# Fitting a nanobody to the ribonuclease VapC

The site on this VapC ribonuclease, from an unclassified Chloroflexota bacterium, posed a problem of mixed chemistry. Its loops placed acidic and basic side chains close together, beside nonpolar groups and an exposed stretch of strand. A binder had to cover the nonpolar surface while finding partners for the polar groups it took out of water. Every structure and outcome here came from computation, and none was confirmed by experiment.

Target sequence: MLYLDASAITKLVIDEPETAGLQDAVRGHDLVSSRVAVVEVVKAVSRANPDADPTRVLALLAFIELDAELAALAGATGDPGLRALDAIHVASALRLGPDVRSFVTYDARQSSAAHSAGLHVETPGAPRP

Starting nanobody (VHH, 119 residues): QVQLVESGGGLVQAGGTLKLSCAASGSISSFLTLAWYRQAPGKQRELVASIFRRGRINYADSVKGRFTISKDNAENTLYLRMNSLKPEDTAVYYCKAISFASGTASIYWGQGTQVTVSS

The two are predicted to dock like this:
């Protein structure tokens, strides 16, 4: 299965240069994220295009809830400077376990945090560095 | 809520065979992942084998070719057949499920079954 953060989910809602490559990469995989990504995606889509509706894309994912145990794991994830939402996404992927094939993000801070936690990070359709 | 109960562990000589079972209280046809993990004394819990909802199977390198994961949807049971057992396979074996219901992914663990491989 693939873990998508809010940046990745938003690119499935808002058509961007990376969207086609992302659609190809997610095909045939189960898609998972944190429930907090619903809040992030709705906010990001509303700001980028108020007429876009994230509902169909969000229905493609399964969401892990932020319970007390996961919140504690997130608080212990990364260094003290890691932002709370970044820590929640990394901790959610780690709690799901090694069955997460890839952590999909387009955010540089999220990518760095996930990589440092030992997750395999992908940015499908992004220009090569 | 899903409950997972492992059985079939025990003491076996090296080169022997065991079959572990994991009975689920909920339908295993509504899972994202079904897996076996193990934890040896003083070590971290490690992945042994997984079945994904879409049918792909993954094995840890240390068990590939010796262990077989399977499921029976009618019996609501996950299996691990362990052949050519080694002393290094001695551990508590845990069943794990990642269920999918109404857009929610939930993680369930069994209580574990002891496997001891004597030389």
């Amino acid at each position: 299965m693939l873990y998508l953060d809010a940046s990745a989910i938003t690119k499935l809602v808002i058509d961007e240069p990376e969207t086609a490559g992302l659609q190809d990469a997610v095909r045939g995989h189960d898609l998972v994220s944190s429930r907090v990504a619903v809040v992030e995606v709705v906010k990001a889509v509303s700001r980028a295009n108020p007429d876009a509706d994230p509902t169909r894309v969000l229905a493609l994912l399964a969401f892990i809830e932020l319970d007390a145990e996961l919140a504690a794991l997130a608080g212990a994830t990364g260094d003290p400077g890691l932002r709370a939402l970044d820590a929640i996404h990394v901790a959610s992927a780690l709690r799901l376990g090694p069955d997460v094939r890839s952590f999909v993000t387009y955010d540089a801070r999220q990518s760095s945090a996930a990589h440092s936690a030992g997750l395999h990070v992908e940015t499908p359709g992004a220009p090569r560095p | 809520q899903v409950q997972l109960v492992e059985s079939g562990g025990g003491l076996v000589q090296a080169g022997g065979t065991l079959k572990l079972s994991c009975a689920a209280s909920g339908s295993i046809s509504s899972f994202l992942t079904l897996a076996w993990y193990r934890q040896a004394p003083g070590k971290q819990r490690e992945l042994v084998a997984s079945i994904f909802r879409r049918g792909r199977i993954n094995y840890a390198d240390s068990v590939k070719g010796r262990f077989t994961i399977s499921k029976d949807n009618a019996e609501n049971t996950l299996y691990l057949r362990m052949n050519s057992l080694k002393p290094e396979d001695t551990a508590v074996y845990y069943c794990k499920a990642i269920s999918f219901a109404s857009g929610t992914a939930s993680i369930y663990w069994g209580q574990g079954t002891q496997v001891t491989v004597s030389s």

Residues were numbered sequentially along each chain, without an antibody numbering scheme. In the starting model, the binder's CDR1 and CDR2 met the target loops carrying D30 and D99, and framework residues Y37 and L47 rested against target P98. CDR3 ran along the target strand at A62 and F63 and reached the helical residues R35, R95 and L96. Each step was built on the running best, initially this design, and compared with it.

## Step 1: R54W/K96L

With R54W/K96L, predicted binding to the target went down sharply. In CDR2, R54 had lain along target G28, H29 and D30, forming a salt bridge with D30 and a hydrogen bond to the G28 backbone. In CDR3, K96 had donated a hydrogen bond to the backbone of target L96. The variant could not be placed reliably. Removing these charged donors was a plausible cause, though their effects were not separated.

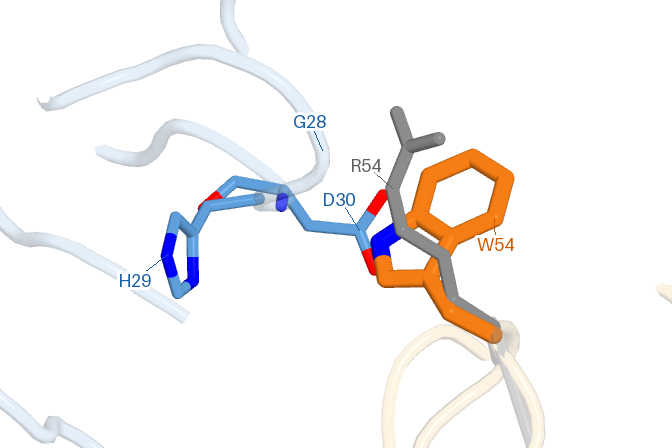
R54W near target G28, H29 and D30, with the variant overlaid on the earlier pose, the old side chain gray, the new one orange and target residues blue. In every panel, a dashed line is a polar contact in that particular model; the text follows the consensus of the predictions, so the two can differ.

## Step 2: N58R

Once N58R was adopted, the target was predicted to be held more tightly. N58, in CDR2, had made no lasting contact, whereas arginine hydrogen-bonded to the backbone of target P98. Its greater length probably brought a donor within reach of that carbonyl. This variant became the running best.

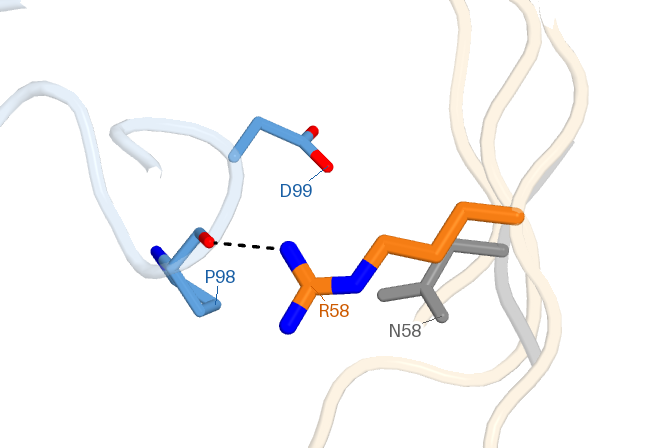
N58R beside target P98 and D99.

## Step 3: T104V

Carrying T104V, the binder was modelled to bind worse than the running best. Valine preserved this CDR3 position's contact with target E65 but lost the hydrogen bond to target R35. Because threonine and valine are similar in shape, the result pointed to the hydroxyl as the useful feature. T104 stayed.

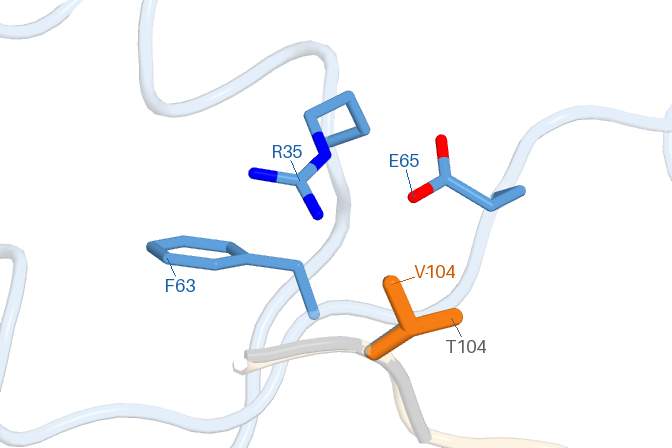
T104V with target R35, F63 and E65.

## Step 4: R54Y

The R54Y variant was predicted to lose a great deal of affinity. Arginine had covered target G28, H29 and D30 and paired with the D30 carboxylate, while tyrosine only grazed D30. New contacts from binder L32, F100 and A105 to target M1, V32 and I64, respectively, did not compensate. With these neighbours, the ring apparently could not settle against the loop, and the substitution was dropped.

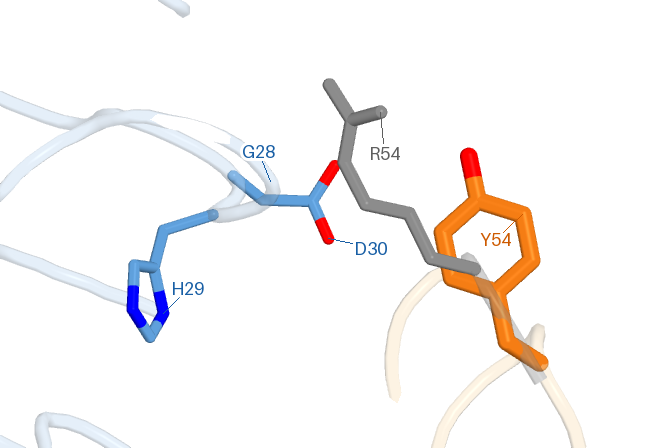
R54Y next to target G28, H29 and D30.

## Step 5: T33E/S50R/R58P/I98L

The prediction classed T33E/S50R/R58P/I98L as strongly affinity-reducing. Binder T33 had touched target M1 and D99, S50 had hydrogen-bonded to D99, R58 had bonded to the P98 backbone, and I98 had rested on M1 and L96. No dependable complex emerged. Glutamate near D99 risked repulsion, and proline could not replace arginine as a donor, but no single substitution could be blamed.

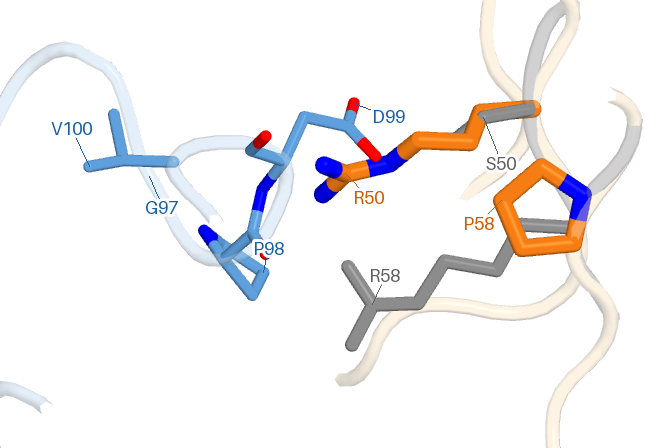
S50R and R58P, overlaid on the earlier pose, near target G97, P98, D99 and V100.

## Step 6: L32A/R54Y

With L32A/R54Y, predicted binding stayed about where it was. In CDR1, alanine kept leucine's contact with target D30. Y54 lacked the salt bridge but now lay along target G28, H29 and D30. Binder F100 gained target M1, D30 and L31, while A105 lost target A62.

Set against step 4, this showed L32A offsetting the cost of R54Y, perhaps by leaving room for nearby rings to settle. The running best was unchanged.

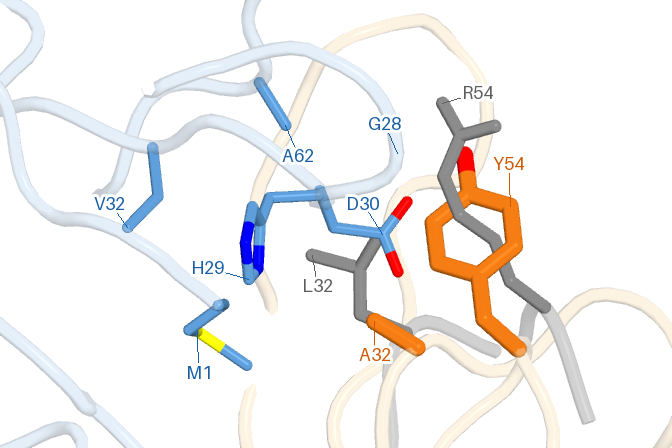
R54Y and L32A among target M1, G28, H29, D30, V32 and A62.

## Step 7: I98Y

On adoption of I98Y, the target was expected to be held far more weakly. Isoleucine in CDR3 had fitted against the nonpolar side chains of target M1 and L96, and with tyrosine the model found no convincing arrangement. A long, rigid ring with a polar tip probably suited that space poorly. I98 was retained.

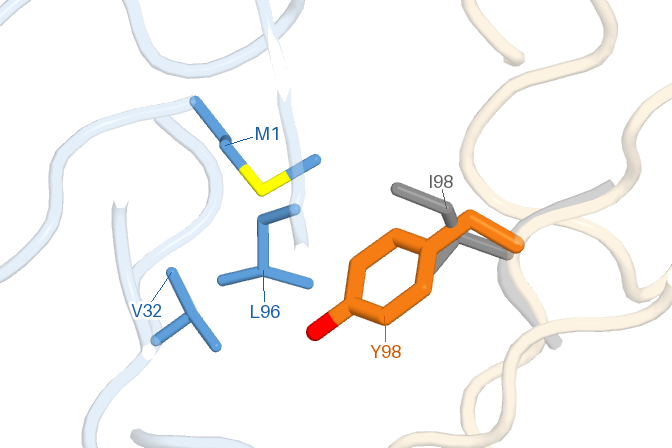
I98Y with target M1, V32 and L96.

## Step 8: I28T/L32A

Carrying I28T/L32A, the binder was predicted to bind better than the running best. Neither isoleucine nor threonine at CDR1 position 28 engaged the target steadily. Where L32 had pressed against target D30, alanine only brushed D30 and M1, and binder F100 gained contacts with target M1, D30 and V32. Extra room for F100 would fit step 6, although a contribution from I28T could not be excluded. Both substitutions were carried forward.

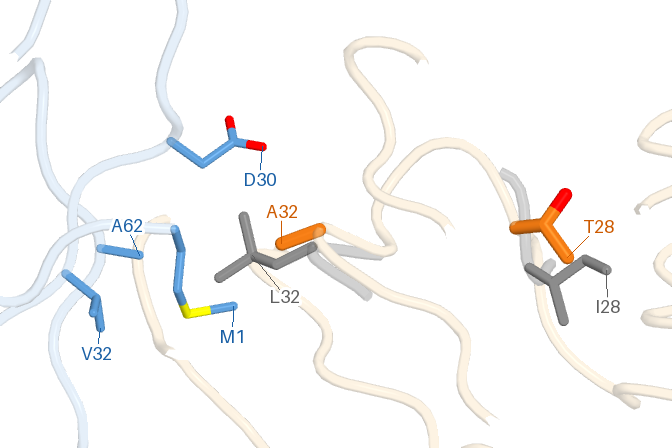
L32A and I28T, with target M1, D30, V32 and A62.

## Step 9: F31I/F52T/R56D/F100G

The F31I/F52T/R56D/F100G variant gained predicted affinity. Binder position 31 made no steady contact before or after. F52 had rested on target D99, whereas threonine just reached M1. R56 had hydrogen-bonded to target H29 but sat near the like charge of R101, and aspartate only skimmed both. F100G gave up packing against target M1, D30, L31 and V32, leaving a faint touch on A62.

Elsewhere, binder A32 settled against target D30, and S50 lost its bond to D99. R54 exchanged its G28 contact and D30 salt bridge for hydrogen bonds to H29 and the R27 backbone. Relief of charge repulsion or the repositioning of R54 may have outweighed the losses, but neither was isolated. All four substitutions entered the running best.

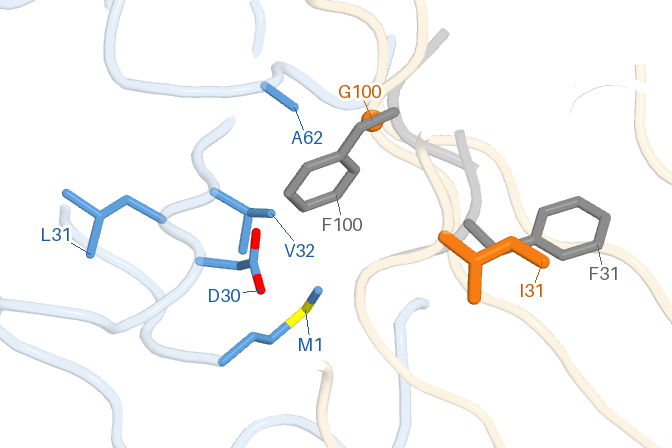
F100G and F31I, with target M1, D30, L31, V32 and A62.

## Step 10: R54K/A105K

R54K/A105K fell into the strongly affinity-reducing class in the prediction. Binder R54 had bonded to target H29 and the R27 backbone. A105 had nestled against target A62, F63 and I64, sharing a main-chain hydrogen bond with F63. The variant's placement was uncertain. Lysine lacks arginine's broad array of donors at 54 and may have crowded the strand at 105, so either change could have mattered.

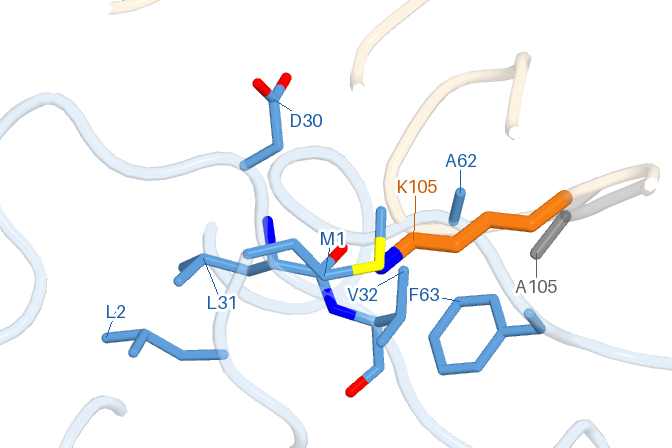
A105K, overlaid on the earlier pose, near target M1, D30, V32, A62 and F63.

## Step 11: G103W

When G103W was made, computed binding went down. Tryptophan kept this CDR3 glycine's main-chain hydrogen bonds to target R35 and F63, and added packing and a hydrogen bond at target A59. The contacts therefore did not explain the loss. The loop may have favored a conformation easier for glycine, which stayed.

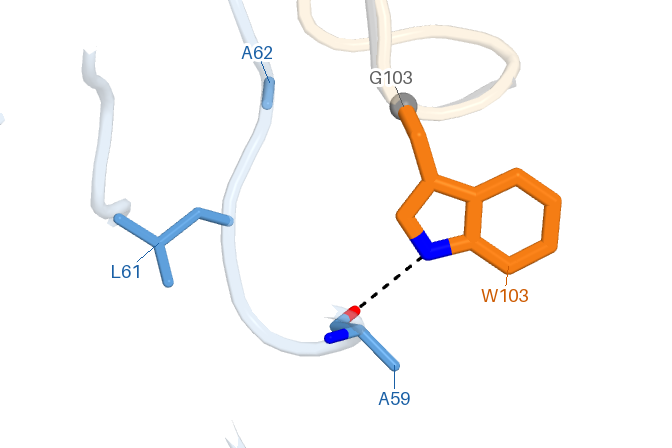
G103W beside target A59, L61 and A62.

## Step 12: A32W/T33M/D56W/G103D

With A32W/T33M/D56W/G103D adopted, the predicted hold on the target was much weaker. Binder W32 extended beyond target D30 to L31, V32 and A62, M33 kept the D99 contact, and W56 remained marginal at H29 and R101. D103 retained the F63 bond and replaced a backbone bond to target R35 with a salt bridge.

Binder S50 regained target D99, while R54 moved to G28 and lost its bonds to R27 and H29. The added bulk may have displaced CDR2, but the cause was unresolved, and the set was discarded.

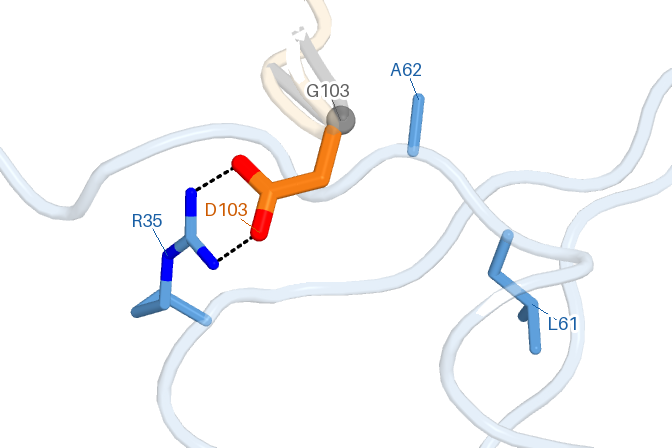
G103D with target R35, L61 and A62.

## Step 13: R53S

Carrying R53S, the binder was expected to bind less well than the running best. This CDR2 arginine had formed a salt bridge with target D30, which the short, neutral serine scarcely reached. Binder R54 also shifted toward target G28 and lost its R27 and H29 bonds. R53 thus appeared to supply a countercharge and help position its neighbour, and it was kept.

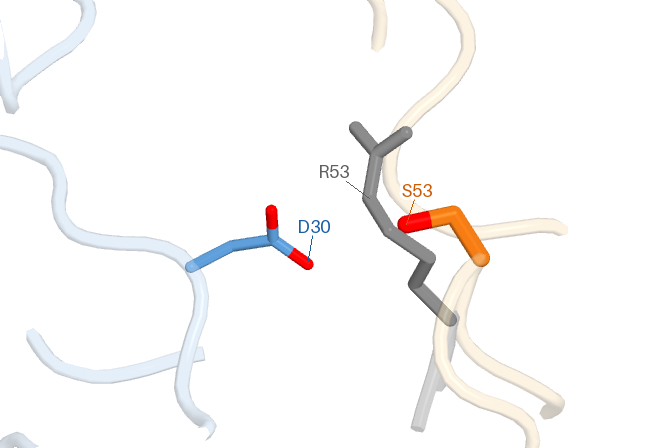
R53S opposite target D30.

## Step 14: T52L

The T52L variant was modelled to lose affinity. Threonine in CDR2 had grazed target M1, and leucine added only glancing contacts with D99 and R101. Binder R54 traded the backbone of target R27 for that of G28, and G103 lost its bond to target R35. The cost seemed indirect, arising from small shifts across the interface. T52 remained.

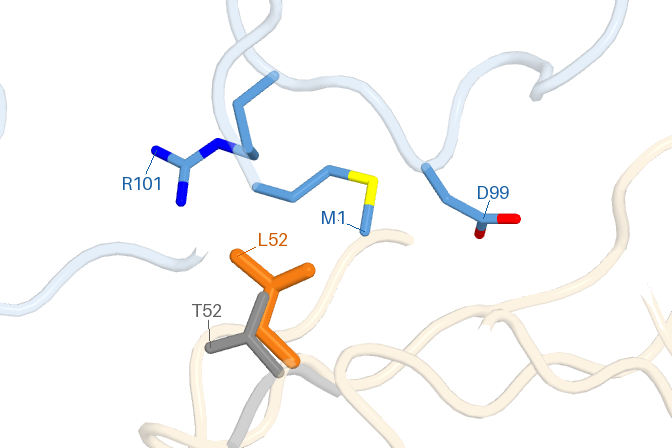
T52L near target M1, D99 and R101.

## Step 15: A32G/I107M

The prediction rated A32G/I107M as roughly affinity-neutral. Glycine reduced the binder's contact at target D30 to a light touch there and on M1. In CDR3, methionine covered target R95 and L96 as isoleucine had, and binder A35, Y37 and L47 gained packing against target D99. Small gains and losses may have cancelled, and the running best stood.

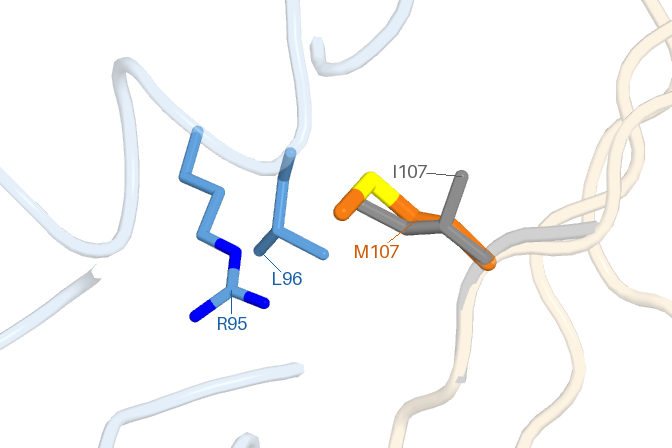
I107M against target R95 and L96.

## Step 16: A35Q

With A35Q in the binder, predicted binding dropped steeply. Alanine, at the end of CDR1, had only just reached target D99, yet glutamine left no trustworthy model of the complex. The sparse contact may have concealed a tight space with room for little more than a methyl group. A35 was retained.

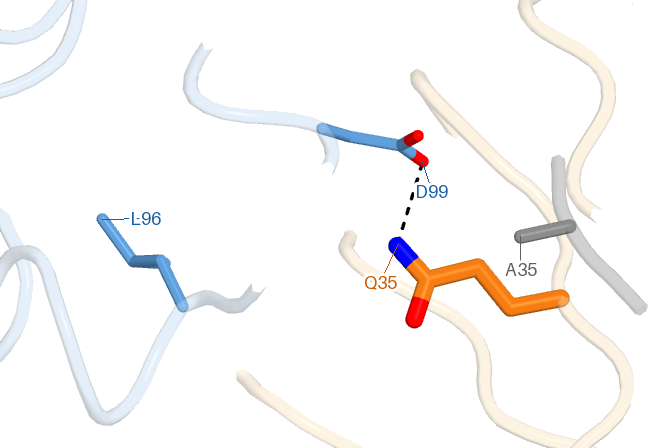
A35Q near target L96 and D99.

## Step 17: A32Y/R54Q/R58Y/I98W

Had A32Y/R54Q/R58Y/I98W been adopted, the target would have been held far more weakly, by prediction. Binder A32 had touched target D30, R54 had bonded to R27 and H29, R58 had bonded to P98, and I98 had contacted M1, L96 and D99. No reliable pose was found. The ring at 98 echoed step 7, but the loss of both arginines or the bulk at 32 could also have contributed.

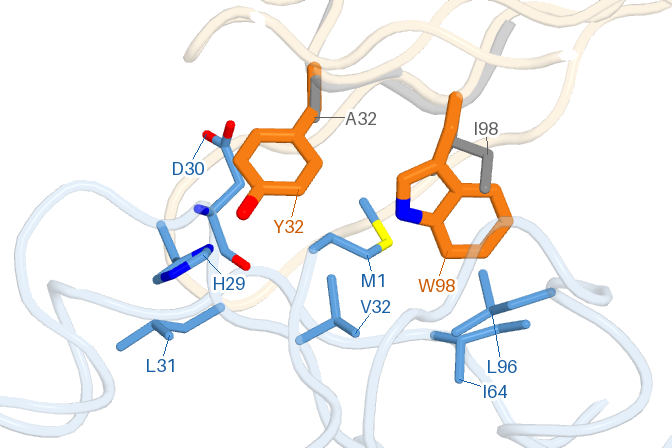
I98W and A32Y, overlaid on the earlier pose, among target M1, H29, D30, V32 and L96.

## Step 18: T33S/R58Y/G103N/I107K

Carrying T33S/R58Y/G103N/I107K, the binder was computed to bind far worse than the running best. Binder T33 had contacted target D99, R58 the P98 backbone, G103 both R35 and F63, and I107 both R95 and L96. The variant could not be positioned with confidence. Lysine may have been repelled by target R95, though the other substitutions left that inference untested.

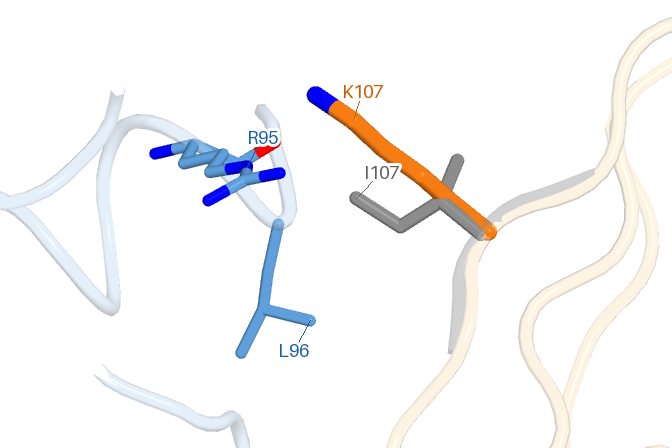
I107K, overlaid on the earlier pose, beside target R95 and L96.

## The final design

The overall best came from step 9 and carried I28T/F31I/L32A/F52T/R56D/N58R/F100G. Its interface was modelled with confidence, and its predicted binding was far better than that of the start.

Final sequence: QVQLVESGGGLVQAGGTLKLSCAASGSTSSIATLAWYRQAPGKQRELVASITRRGDIRYADSVKGRFTISKDNAENTLYLRMNSLKPEDTAVYYCKAISGASGTASIYWGQGTQVTVSS

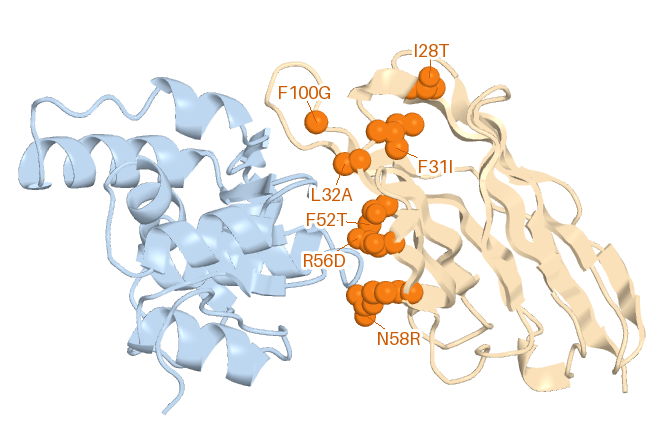
The final complex, with the target pale blue, the binder pale orange and side chains that differ from the start shown as orange spheres.

## What the target wanted from a binder

The predictions favored long, positively charged donors facing the target's loops. Binder R53 paired with target D30, R54 bonded to H29 and the R27 backbone, and R58 reached the P98 backbone. Binder K96 bridged to target D99 and bonded to the L96 backbone, although it was never changed alone. Framework Y37 and L47 covered target P98, with Y37 and T33 also meeting D99.

Along the target strand, the models favored a compact CDR3, with G103 and A105 bonding to the F63 main chain and the T104 hydroxyl engaging target R35. Aliphatic side chains suited the nonpolar surfaces: binder I98 against target M1 and L96, and I107, or possibly methionine, against target R95 and L96. Small residues were favored at binder positions 32 and 35, and threonine over leucine at 52.

The predictions argued against a ring at binder position 98, added bulk at 35 or 103, and removal of the charge at 53 or the hydroxyl at 104. Tyrosine at 54 was tolerated only alongside L32A. Extra contacts alone were a poor guide, since several variants gained them while losing predicted affinity.